User: The target is a DNA packaging protein: MADETADTVGVTADDMQSYLNLDSDGDASILEGLISTAESAVMNAIDDTIAVEVYRTYPLFNQAVRVLVDFMYYSRGTLSDQSKAYPPSYAYMINSIRWKIQRDQAAKAGGNDG

The starting binder is an antibody Fv: VH: QVQLQESGPGLVKPSETLSLTCTVSGFSINKYAWHWVRQAPGKGLEWLGVIANPLFEKYNTPFTSRLTISVDTSKNQFSLKLSSVTAADTAVYYCARLDHRESPHWGQGTLVTVSS VL: EIVLTQSPDFQSVTPKEKVTITCRASQSVKSYLHWYQQKPDQSPKLLIKHGSKLESGIPSRFSGSGSGTDFTLTINSLEAEDAATYYCQQFKQYPWTFGQGTKLEIK

A model of the two together, with the target as the first chain:
Amino acid sequence: MADETADTVGVTADDMQSYLNLDSDGDASILEGLISTAESAVMNAIDDTIAVEVYRTYPLFNQAVRVLVDFMYYSRGTLSDQSKAYPPSYAYMINSIRWKIQRDQAAKAGGNDG
Amino acid sequence: QVQLQESGPGLVKPSETLSLTCTVSGFSINKYAWHWVRQAPGKGLEWLGVIANPLFEKYNTPFTSRLTISVDTSKNQFSLKLSSVTAADTAVYYCARLDHRESPHWGQGTLVTVSS
Amino acid sequence: EIVLTQSPDFQSVTPKEKVTITCRASQSVKSYLHWYQQKPDQSPKLLIKHGSKLESGIPSRFSGSGSGTDFTLTINSLEAEDAATYYCQQFKQYPWTFGQGTKLEIK
Repeated sequence: MADETADTVGVTADDMQSYLNLDSDGDASILEGLISTAESAVMNAIDDTIAVEVYRTYPLFNQAVRVLVDFMYYSRGTLSDQSKAYPPSYAYMINSIRWKIQRDQAAKAGGNDG
Repeated sequence: QVQLQESGPGLVKPSETLSLTCTVSGFSINKYAWHWVRQAPGKGLEWLGVIANPLFEKYNTPFTSRLTISVDTSKNQFSLKLSSVTAADTAVYYCARLDHRESPHWGQGTLVTVSS
Repeated sequence: EIVLTQSPDFQSVTPKEKVTITCRASQSVKSYLHWYQQKPDQSPKLLIKHGSKLESGIPSRFSGSGSGTDFTLTINSLEAEDAATYYCQQFKQYPWTFGQGTKLEIK
């Protein structure tokens, strides 16, 4: 049985403030932008025709978003001449999320639409 | 800019099926979750259900046996069918895009009266 | 199902006064609660998101507070156009639910 989480909201700026150990909400606007960007990046790496509400039901999707926001938040002003790459666990997370979504879709509708 | 518009019959006979369509313009229906909410005259708002691509649908508990929400991607529309209606189903029906991070978009609402 | 109970059901208020509306949830919704305003024959209009965040374009006389089970909507200096019905709505879990509504009228 797929994990039906109690929460429908996914990652929030409040979640990220706690995740990053920030003392205030002074960066809330920055975090909202980074969360939106991270959700889009993960969805685009998997399937951008699937609604974000579906993705948010997968705990690993929400964790991938947190990891990517963490990476982007602390990378904003560092080492401008280095090539930036996603965190080492990111590709694993992407593949795991893709597999879980494909498995759940096959169980419900008998196939992948695309 | 997202716009939603409800359409369908304003009068339905008891025991028949209430059928409404929401036409979405300004964005692809595949990208978001789409909701139906109703409001009986003089009463509060009642959430009916949600559909999202793919295969994500949830219905409010009293409606699970007689409510179906569906999507027609070729027309960029989503629909509501409520079977076995009674006078208690007389209401204004709203379609909506309700994402918690972005501003909500509501249709204008359409009154459906269940009467013989 | 999470039941939201608003108080009061109805209030007749004088312009410029402070108005307070409460919403109590039957179990914790964390901060996942919205406040809506609805005028007759109109669609609901979002005022406050996530318990306390003012929606873009909404006057600053509106504010929200609370988390968990107890939430408050405040109108600090009521204006005539604020006569409406107000609903709280939780989006923590399905099914989503609304409070029964609070109708404000101008004296």

Where do they meet?

Advisor: Heavy CDR-H1 and CDR-H2 lie along target D48 to V54 and reach the helix bearing Q105 and K108. CDR-H3 meets charged target residues E32, E39 and R56, and joins the light chain in holding the target loop from T8 to T12. Numbering is sequential along each chain, and binder residues are marked heavy or light. All structures and effects here are predictions from a model, with no experimental test behind them.

User: Rate heavy Y32R, A33L, A52I and H100Y together: helps, hurts, or neutral?

Advisor: Hurts badly, by prediction. Originally, heavy A33 rests against target E53 and hydrogen-bonds to it through the backbone, heavy H100 bonds to the backbone of target V9, and the other two positions graze the site. The mutant has no reliable pose, so contacts cannot single out a cause.

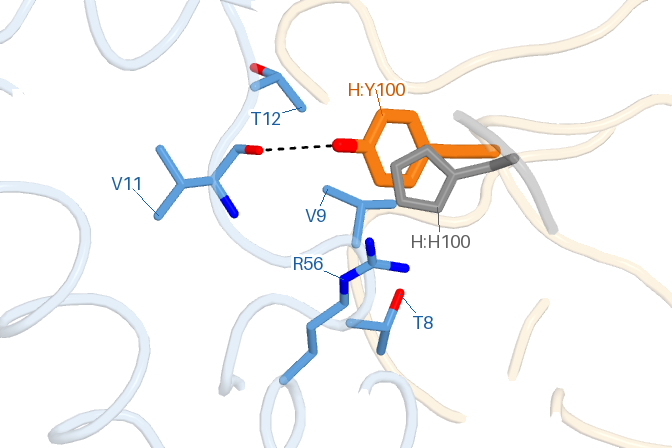
Heavy H100Y near target T8, V9 and R56, with the old side chain gray, the new one orange and target residues blue. Dashes in these pictures mark polar contacts in a single prediction; the discussion ignores those that don't recur across predictions.

User: Rate heavy Y32F plus N53Q as a modification to binding.

Advisor: Neutral, the model suggests. Heavy F32 skims target A51 and E53 as tyrosine does. Heavy Q53 keeps the backbone pairing with target A51 but loses asparagine's bond to the T49 backbone, and heavy R101 loses its salt bridge to target E32. The starting Fv remains the working design.

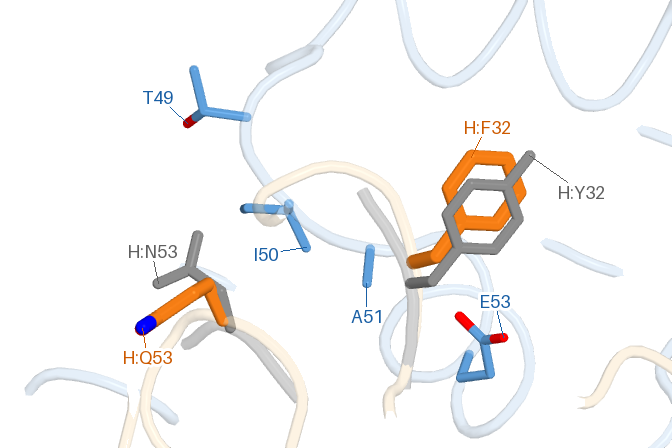
Heavy N53Q and Y32F beside target T49, I50, A51 and E53.

User: Is heavy Y32F alone harmful or helpful to the complex?

Advisor: Neither; it is predicted to be roughly neutral. The ring goes from brushing target A51 and E53 to resting on V52. The tyrosine hydroxyl seems to contribute little, and the mutation is not kept.

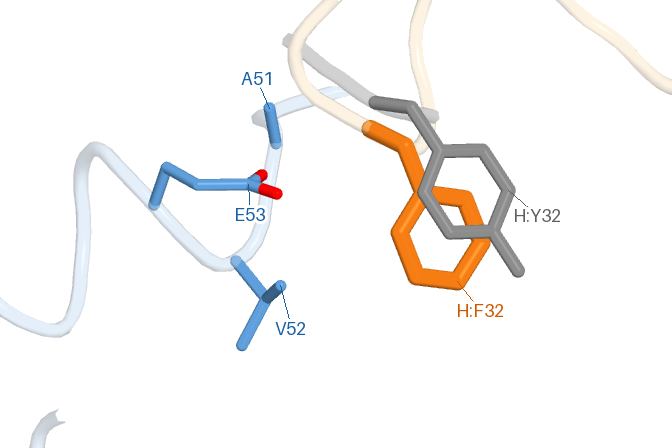
Heavy Y32F with target A51, V52 and E53.

User: Do heavy K31W and P54M with light K53Y and F91R bring stronger binding than the working design's?

Advisor: No, predicted binding weakens sharply. In the working design, heavy K31 pairs with target D48, heavy P54 nestles against target I50, V54 and Q105, light F91 holds target T8 and V9, and light K53 is peripheral. The mutant cannot be placed reliably. Losing a salt bridge and putting charge against a valine are both plausible costs.

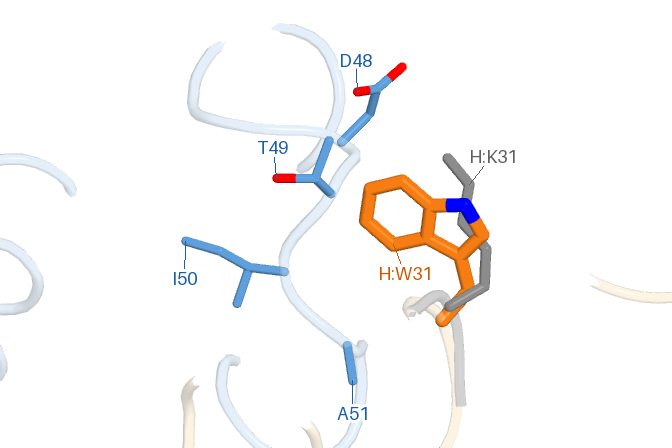
Heavy K31W overlaid on the working design's pose, near target D48 to A51.

User: How would you characterise the impact of heavy N30R and Y32H on the bound state?

Advisor: It is stabilised in the model, and this mutant becomes the working design. Heavy H32 hydrogen-bonds to target E53, which tyrosine only brushes, while heavy position 30 stays in slight contact with target T49 to A51. A compact donor facing a carboxylate could explain a gain that phenylalanine misses, though neither mutation is tested alone.

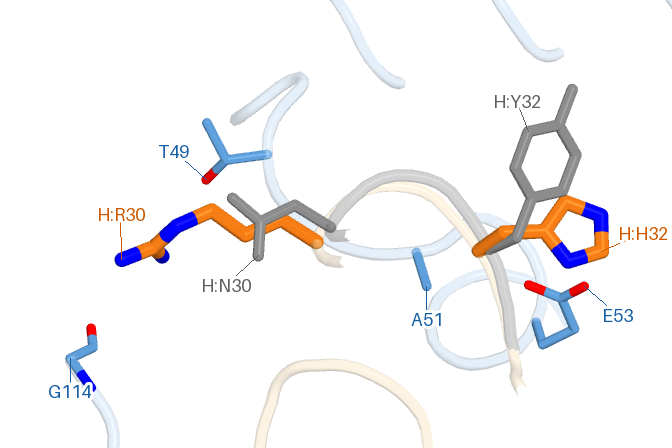
Heavy N30R and Y32H near target T49, A51 and E53.

User: Rate heavy R30L and A33V with light Y32K and Y94V: helps, hurts, or neutral?

Advisor: Hurts, with a large predicted loss. Beforehand, light Y32 lies against target V9 and T12 and heavy A33 against target E53, while heavy R30 and light Y94 make glancing contact. No dependable pose emerges afterwards. Lost aromatic packing or crowding at heavy 33 may contribute.

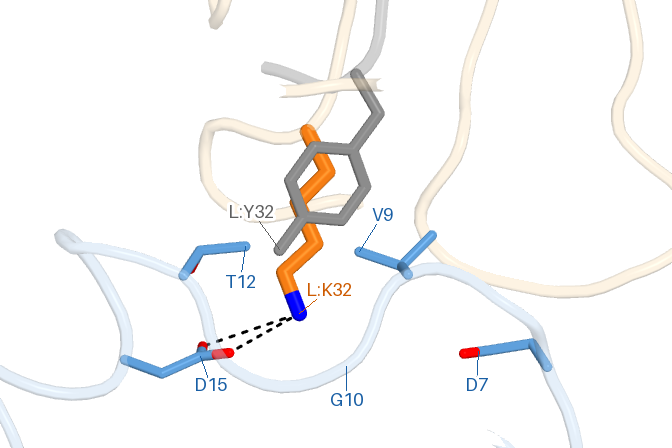
Light Y32K beside target D7, V9, T12 and D15.

User: Rate light K92Y as a modification to binding.

Advisor: Most likely harmful, according to the prediction. Both side chains only skim target D7 to V9, but light K30 loses its salt bridge to target D7. This acidic spot may prefer positive charge nearby, although the visible effect is indirect.

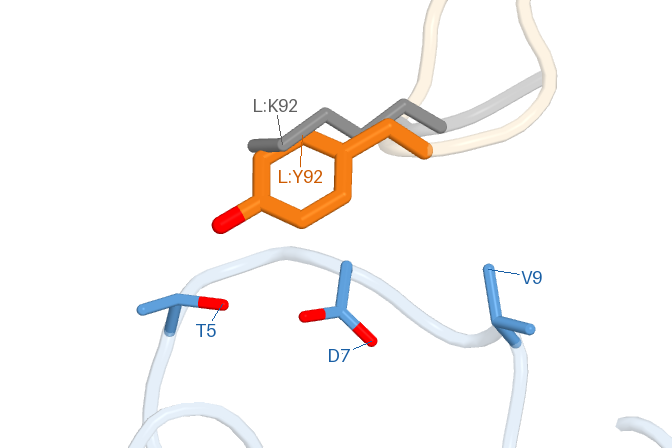
Light K92Y with target T5, D7 and V9.

User: Is heavy R101W with light F91I harmful or helpful to the complex?

Advisor: Very harmful, as modelled. Heavy R101 bonds to the backbone of target V11 and pairs with target E39, while light F91 covers target V9. Tryptophan cannot form that salt bridge, and isoleucine lacks a broad aromatic face, but without a credible mutant pose their effects remain uncertain.

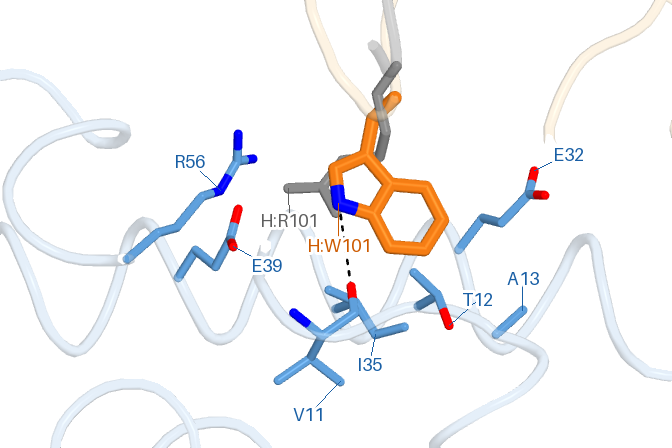
Heavy R101W among target V11, E32, I35, E39 and R56.

User: Does heavy F56L bring stronger binding than the working design's?

Advisor: Yes, stronger binding is predicted, and the mutation is carried forward. In CDR-H2, heavy F56 leans on target V54 and T57, whereas leucine sits against target E53. Neighbouring heavy L55 gains contact with target V54 and D104, suggesting that the smaller side chain lets the loop settle more snugly.

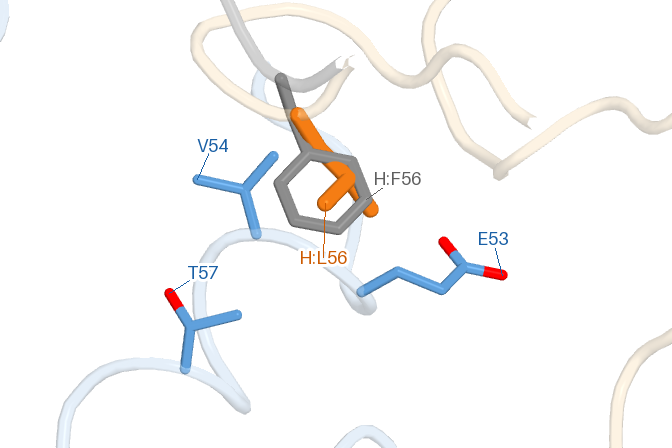
Heavy F56L beside target E53, V54 and T57.

User: How do heavy A33K, D99Y, H100Y and R101M affect the bound state?

Advisor: It is strongly destabilised in the model. The mutations remove the side chains that link heavy D99 to target R56, heavy H100 to target V9 and R56, and heavy R101 to target V11 and E39. They also enlarge heavy 33 beside target E53. No trustworthy pose remains to show which change matters most.

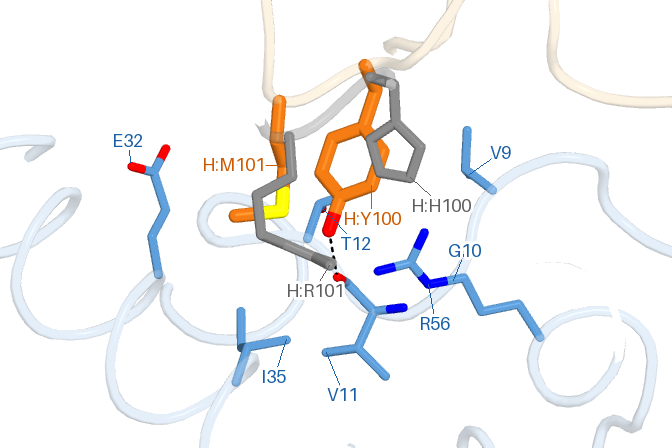
Heavy H100Y and R101M near target V9, V11, E32 and R56.

User: Rate heavy K58R: helps, hurts, or neutral?

Advisor: Neutral, by prediction. This CDR-H2 lysine has no lasting contact, while arginine reaches target E4 without forming a salt bridge. That touch apparently adds little, and the working design stands.

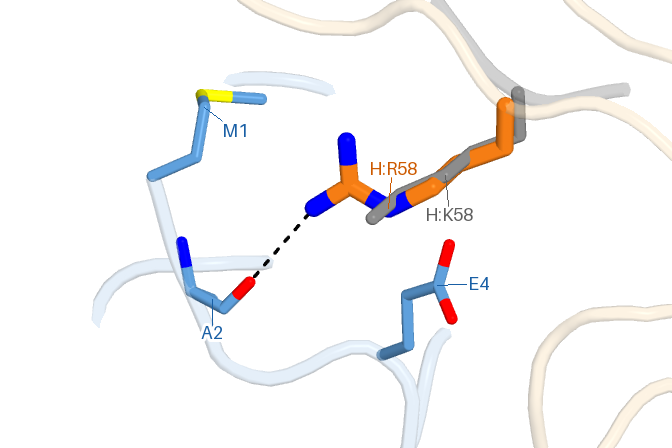
Heavy K58R with target M1, A2 and E4.

User: Rate heavy P54D and H100Q with light S31N and Q93S as a modification to binding.

Advisor: Most likely neutral in the model, so none is adopted. Heavy D54 trades proline's packing against target I50, V54 and Q105 for a backbone hydrogen bond to K108. Heavy Q100 touches target V9 and R56 without histidine's hydrogen bonds. Light N31 keeps the bond to target D14, and light S93 the contact with target T5. Nearby, heavy N53 gains target I50 as heavy L55 leaves target K108, so gains and losses may cancel.

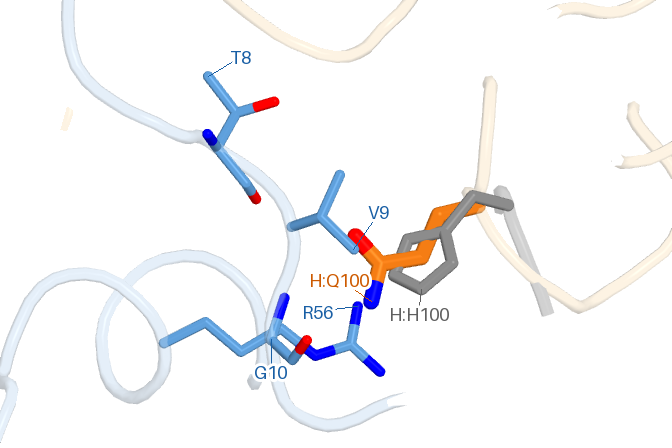
Heavy H100Q near target T8, V9, G10 and R56.

User: Is heavy K58R with R101Y harmful or helpful to the complex?

Advisor: Neither; predicted binding is about level, and the pair is set aside. Heavy R58, like the lysine, finds no stable partner. Heavy Y101 rests on target E32, giving up arginine's bonds to V11 and E39 but also its closeness to positively charged target R56. That relief, and a new salt bridge from light K92 to target D7, may compensate.

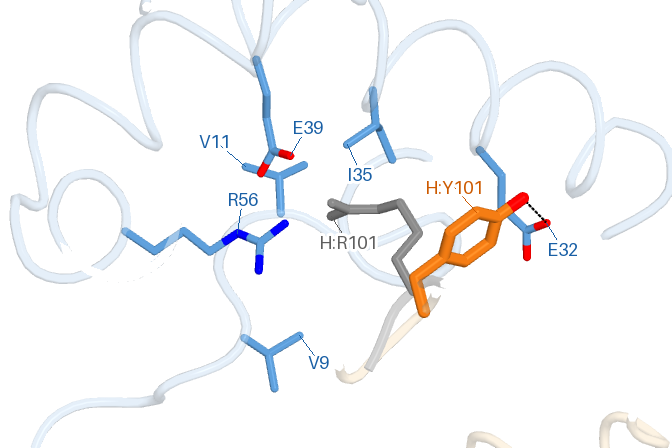
Heavy R101Y among target V11, E32, E39 and R56.

User: Does heavy N53G with R101Y bring stronger binding than the working design's?

Advisor: No; computed binding roughly matches it, and the working design stays. Heavy Y101 again swaps arginine's bonds for contact with target E32. Heavy G53 loses the bonds to target T49 and A51, and heavy P54 lifts away from target I50, V54 and Q105. The contacts do not explain why this costs so little.

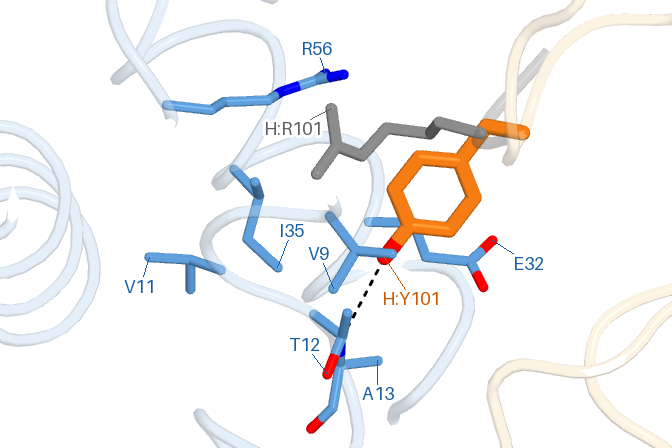
Heavy R101Y beside target V9, V11, E32 and I35.

User: How would you characterise the impact of heavy K31S, A33R and D99Y with light K92T?

Advisor: The modelled bound state is greatly destabilised. Heavy K31 and D99 normally form salt bridges with target D48 and R56 respectively, heavy A33 fits against target E53, and light K92 pairs backbones with target T8. The mutant's placement is uncertain, but lost charge pairs and added bulk at heavy 33 are reasonable suspects.

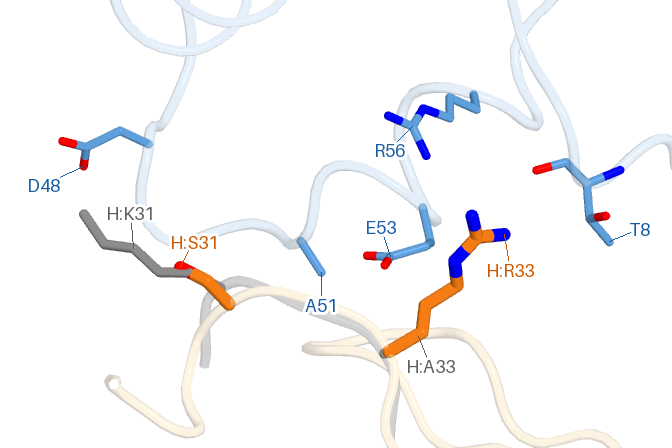
Heavy K31S and A33R overlaid on the working design's pose, near target D48, E53 and R56.

User: Rate heavy L55R plus H100Q: helps, hurts, or neutral?

Advisor: Neutral in the prediction, and not retained. Heavy L55 lies against target V54, D104, Q105 and K108. Arginine instead bonds to target T57, touches Y58 and pairs with D104, but approaches positive R103. At heavy 100, glutamine bonds to the target T8 backbone in place of V9 and R56. Heavy P54 and R101 gain contacts, while heavy A33, N53 and D99 lose bonds to target E53, A51 and R56 respectively. It looks like an even exchange.

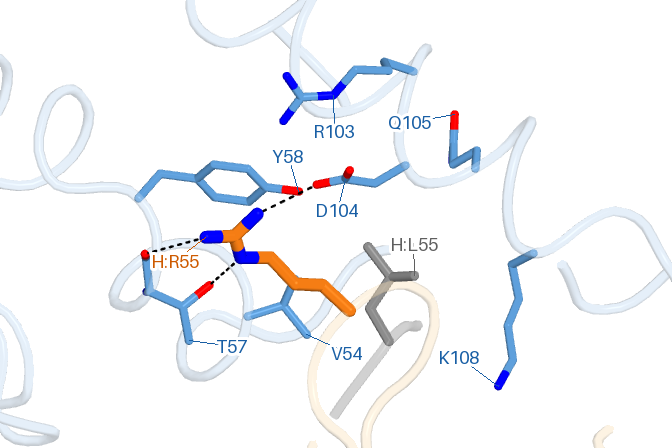
Heavy L55R among target T57, Y58, R103 and D104.

User: Rate heavy P54K, K58R and H100P with light Q93S as a modification to binding.

Advisor: Beneficial, the model indicates, and all four enter the working design. Heavy R58 forms a salt bridge with target E4 that lysine lacks. Heavy K54 gives up proline's packing and grazes target K108 and A109, while heavy N53 and L55 close onto target I50, with L55 leaving target K108. Heavy P100 stays against target V9 without histidine's hydrogen bonds, and light S93 leaves target T5 to brush T8. The new charge pair may help, but heavy K58R alone is neutral, so the gain belongs to the combination.

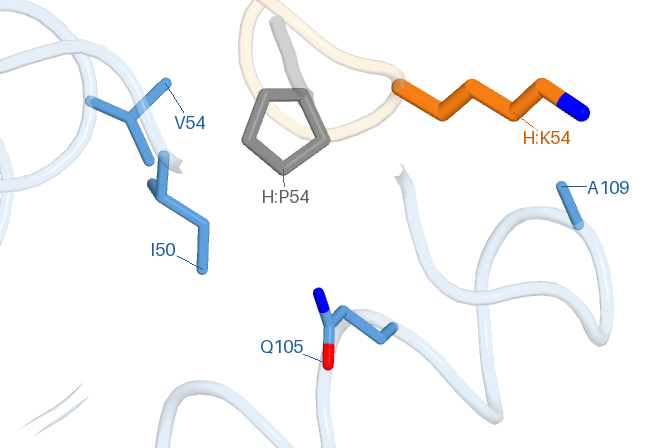
Heavy P54K near target I50, V54, Q105 and A109.

User: Are heavy R30V and A33V with light F91L and Y94R harmful or helpful to the complex?

Advisor: Harmful, by prediction. Light F91 and Y94 sit firmly against target V9 and T8 respectively, whereas their replacements hardly reach the target. Heavy V30 keeps the backbone bond to target A51 and adds contact with T49, and heavy V33 keeps alanine's contacts with target E53. Heavy K54 gains target D47, T49 and I50, but heavy N53 loses target I50 and A51, and heavy L56 loses target E53. A looser aromatic grip on the loop is one plausible cause.

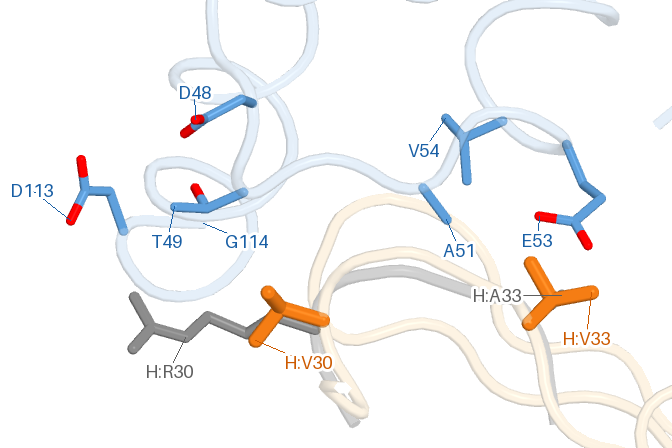
Heavy R30V and A33V with target T49, A51 and E53.

User: Which design comes out best, and what does this target want?

Advisor: The best carries heavy N30R, Y32H, P54K, F56L, K58R and H100P with light Q93S: VH: QVQLQESGPGLVKPSETLSLTCTVSGFSIRKHAWHWVRQAPGKGLEWLGVIANKLLERYNTPFTSRLTISVDTSKNQFSLKLSSVTAADTAVYYCARLDPRESPHWGQGTLVTVSS VL: EIVLTQSPDFQSVTPKEKVTITCRASQSVKSYLHWYQQKPDQSPKLLIKHGSKLESGIPSRFSGSGSGTDFTLTINSLEAEDAATYYCQQFKSYPWTFGQGTKLEIK

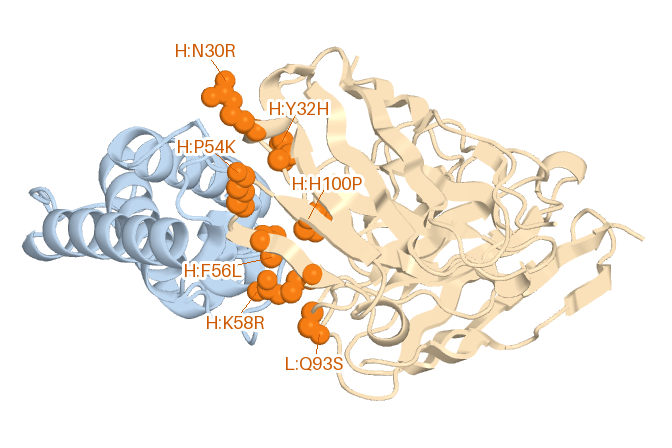
The whole final complex, with the target pale blue, the binder pale orange and side chains that differ from the start as orange spheres.

Its predicted binding is far better than the starting design's, with moderate confidence in the interface.

Along target D48 to V54, the predictions favor backbone hydrogen bonds supported by a positive heavy K31 at target D48, a compact donor such as heavy H32 at target E53, and a small heavy A33. Leucines suit heavy 55 and 56, against target I50, V54 and E53. On the target loop around T8 and V9, they favor aromatics at light 32, 91 and 94, plus packing from heavy 100, where hydrogen bonding appears optional.

Complementary charges surround these patches: heavy R58 meets target E4, light K30 and K92 meet target D7, light K53 meets target E32, heavy D99 meets target R56, and heavy R101 meets target E39, although tyrosine is tolerated at heavy 101.

The predictions disfavor tyrosine at light 92. They also argue against enlarging heavy 33, removing the charges at heavy 31 and 99, or replacing those light-chain aromatics, though that evidence comes entirely from mutants with several changes at once.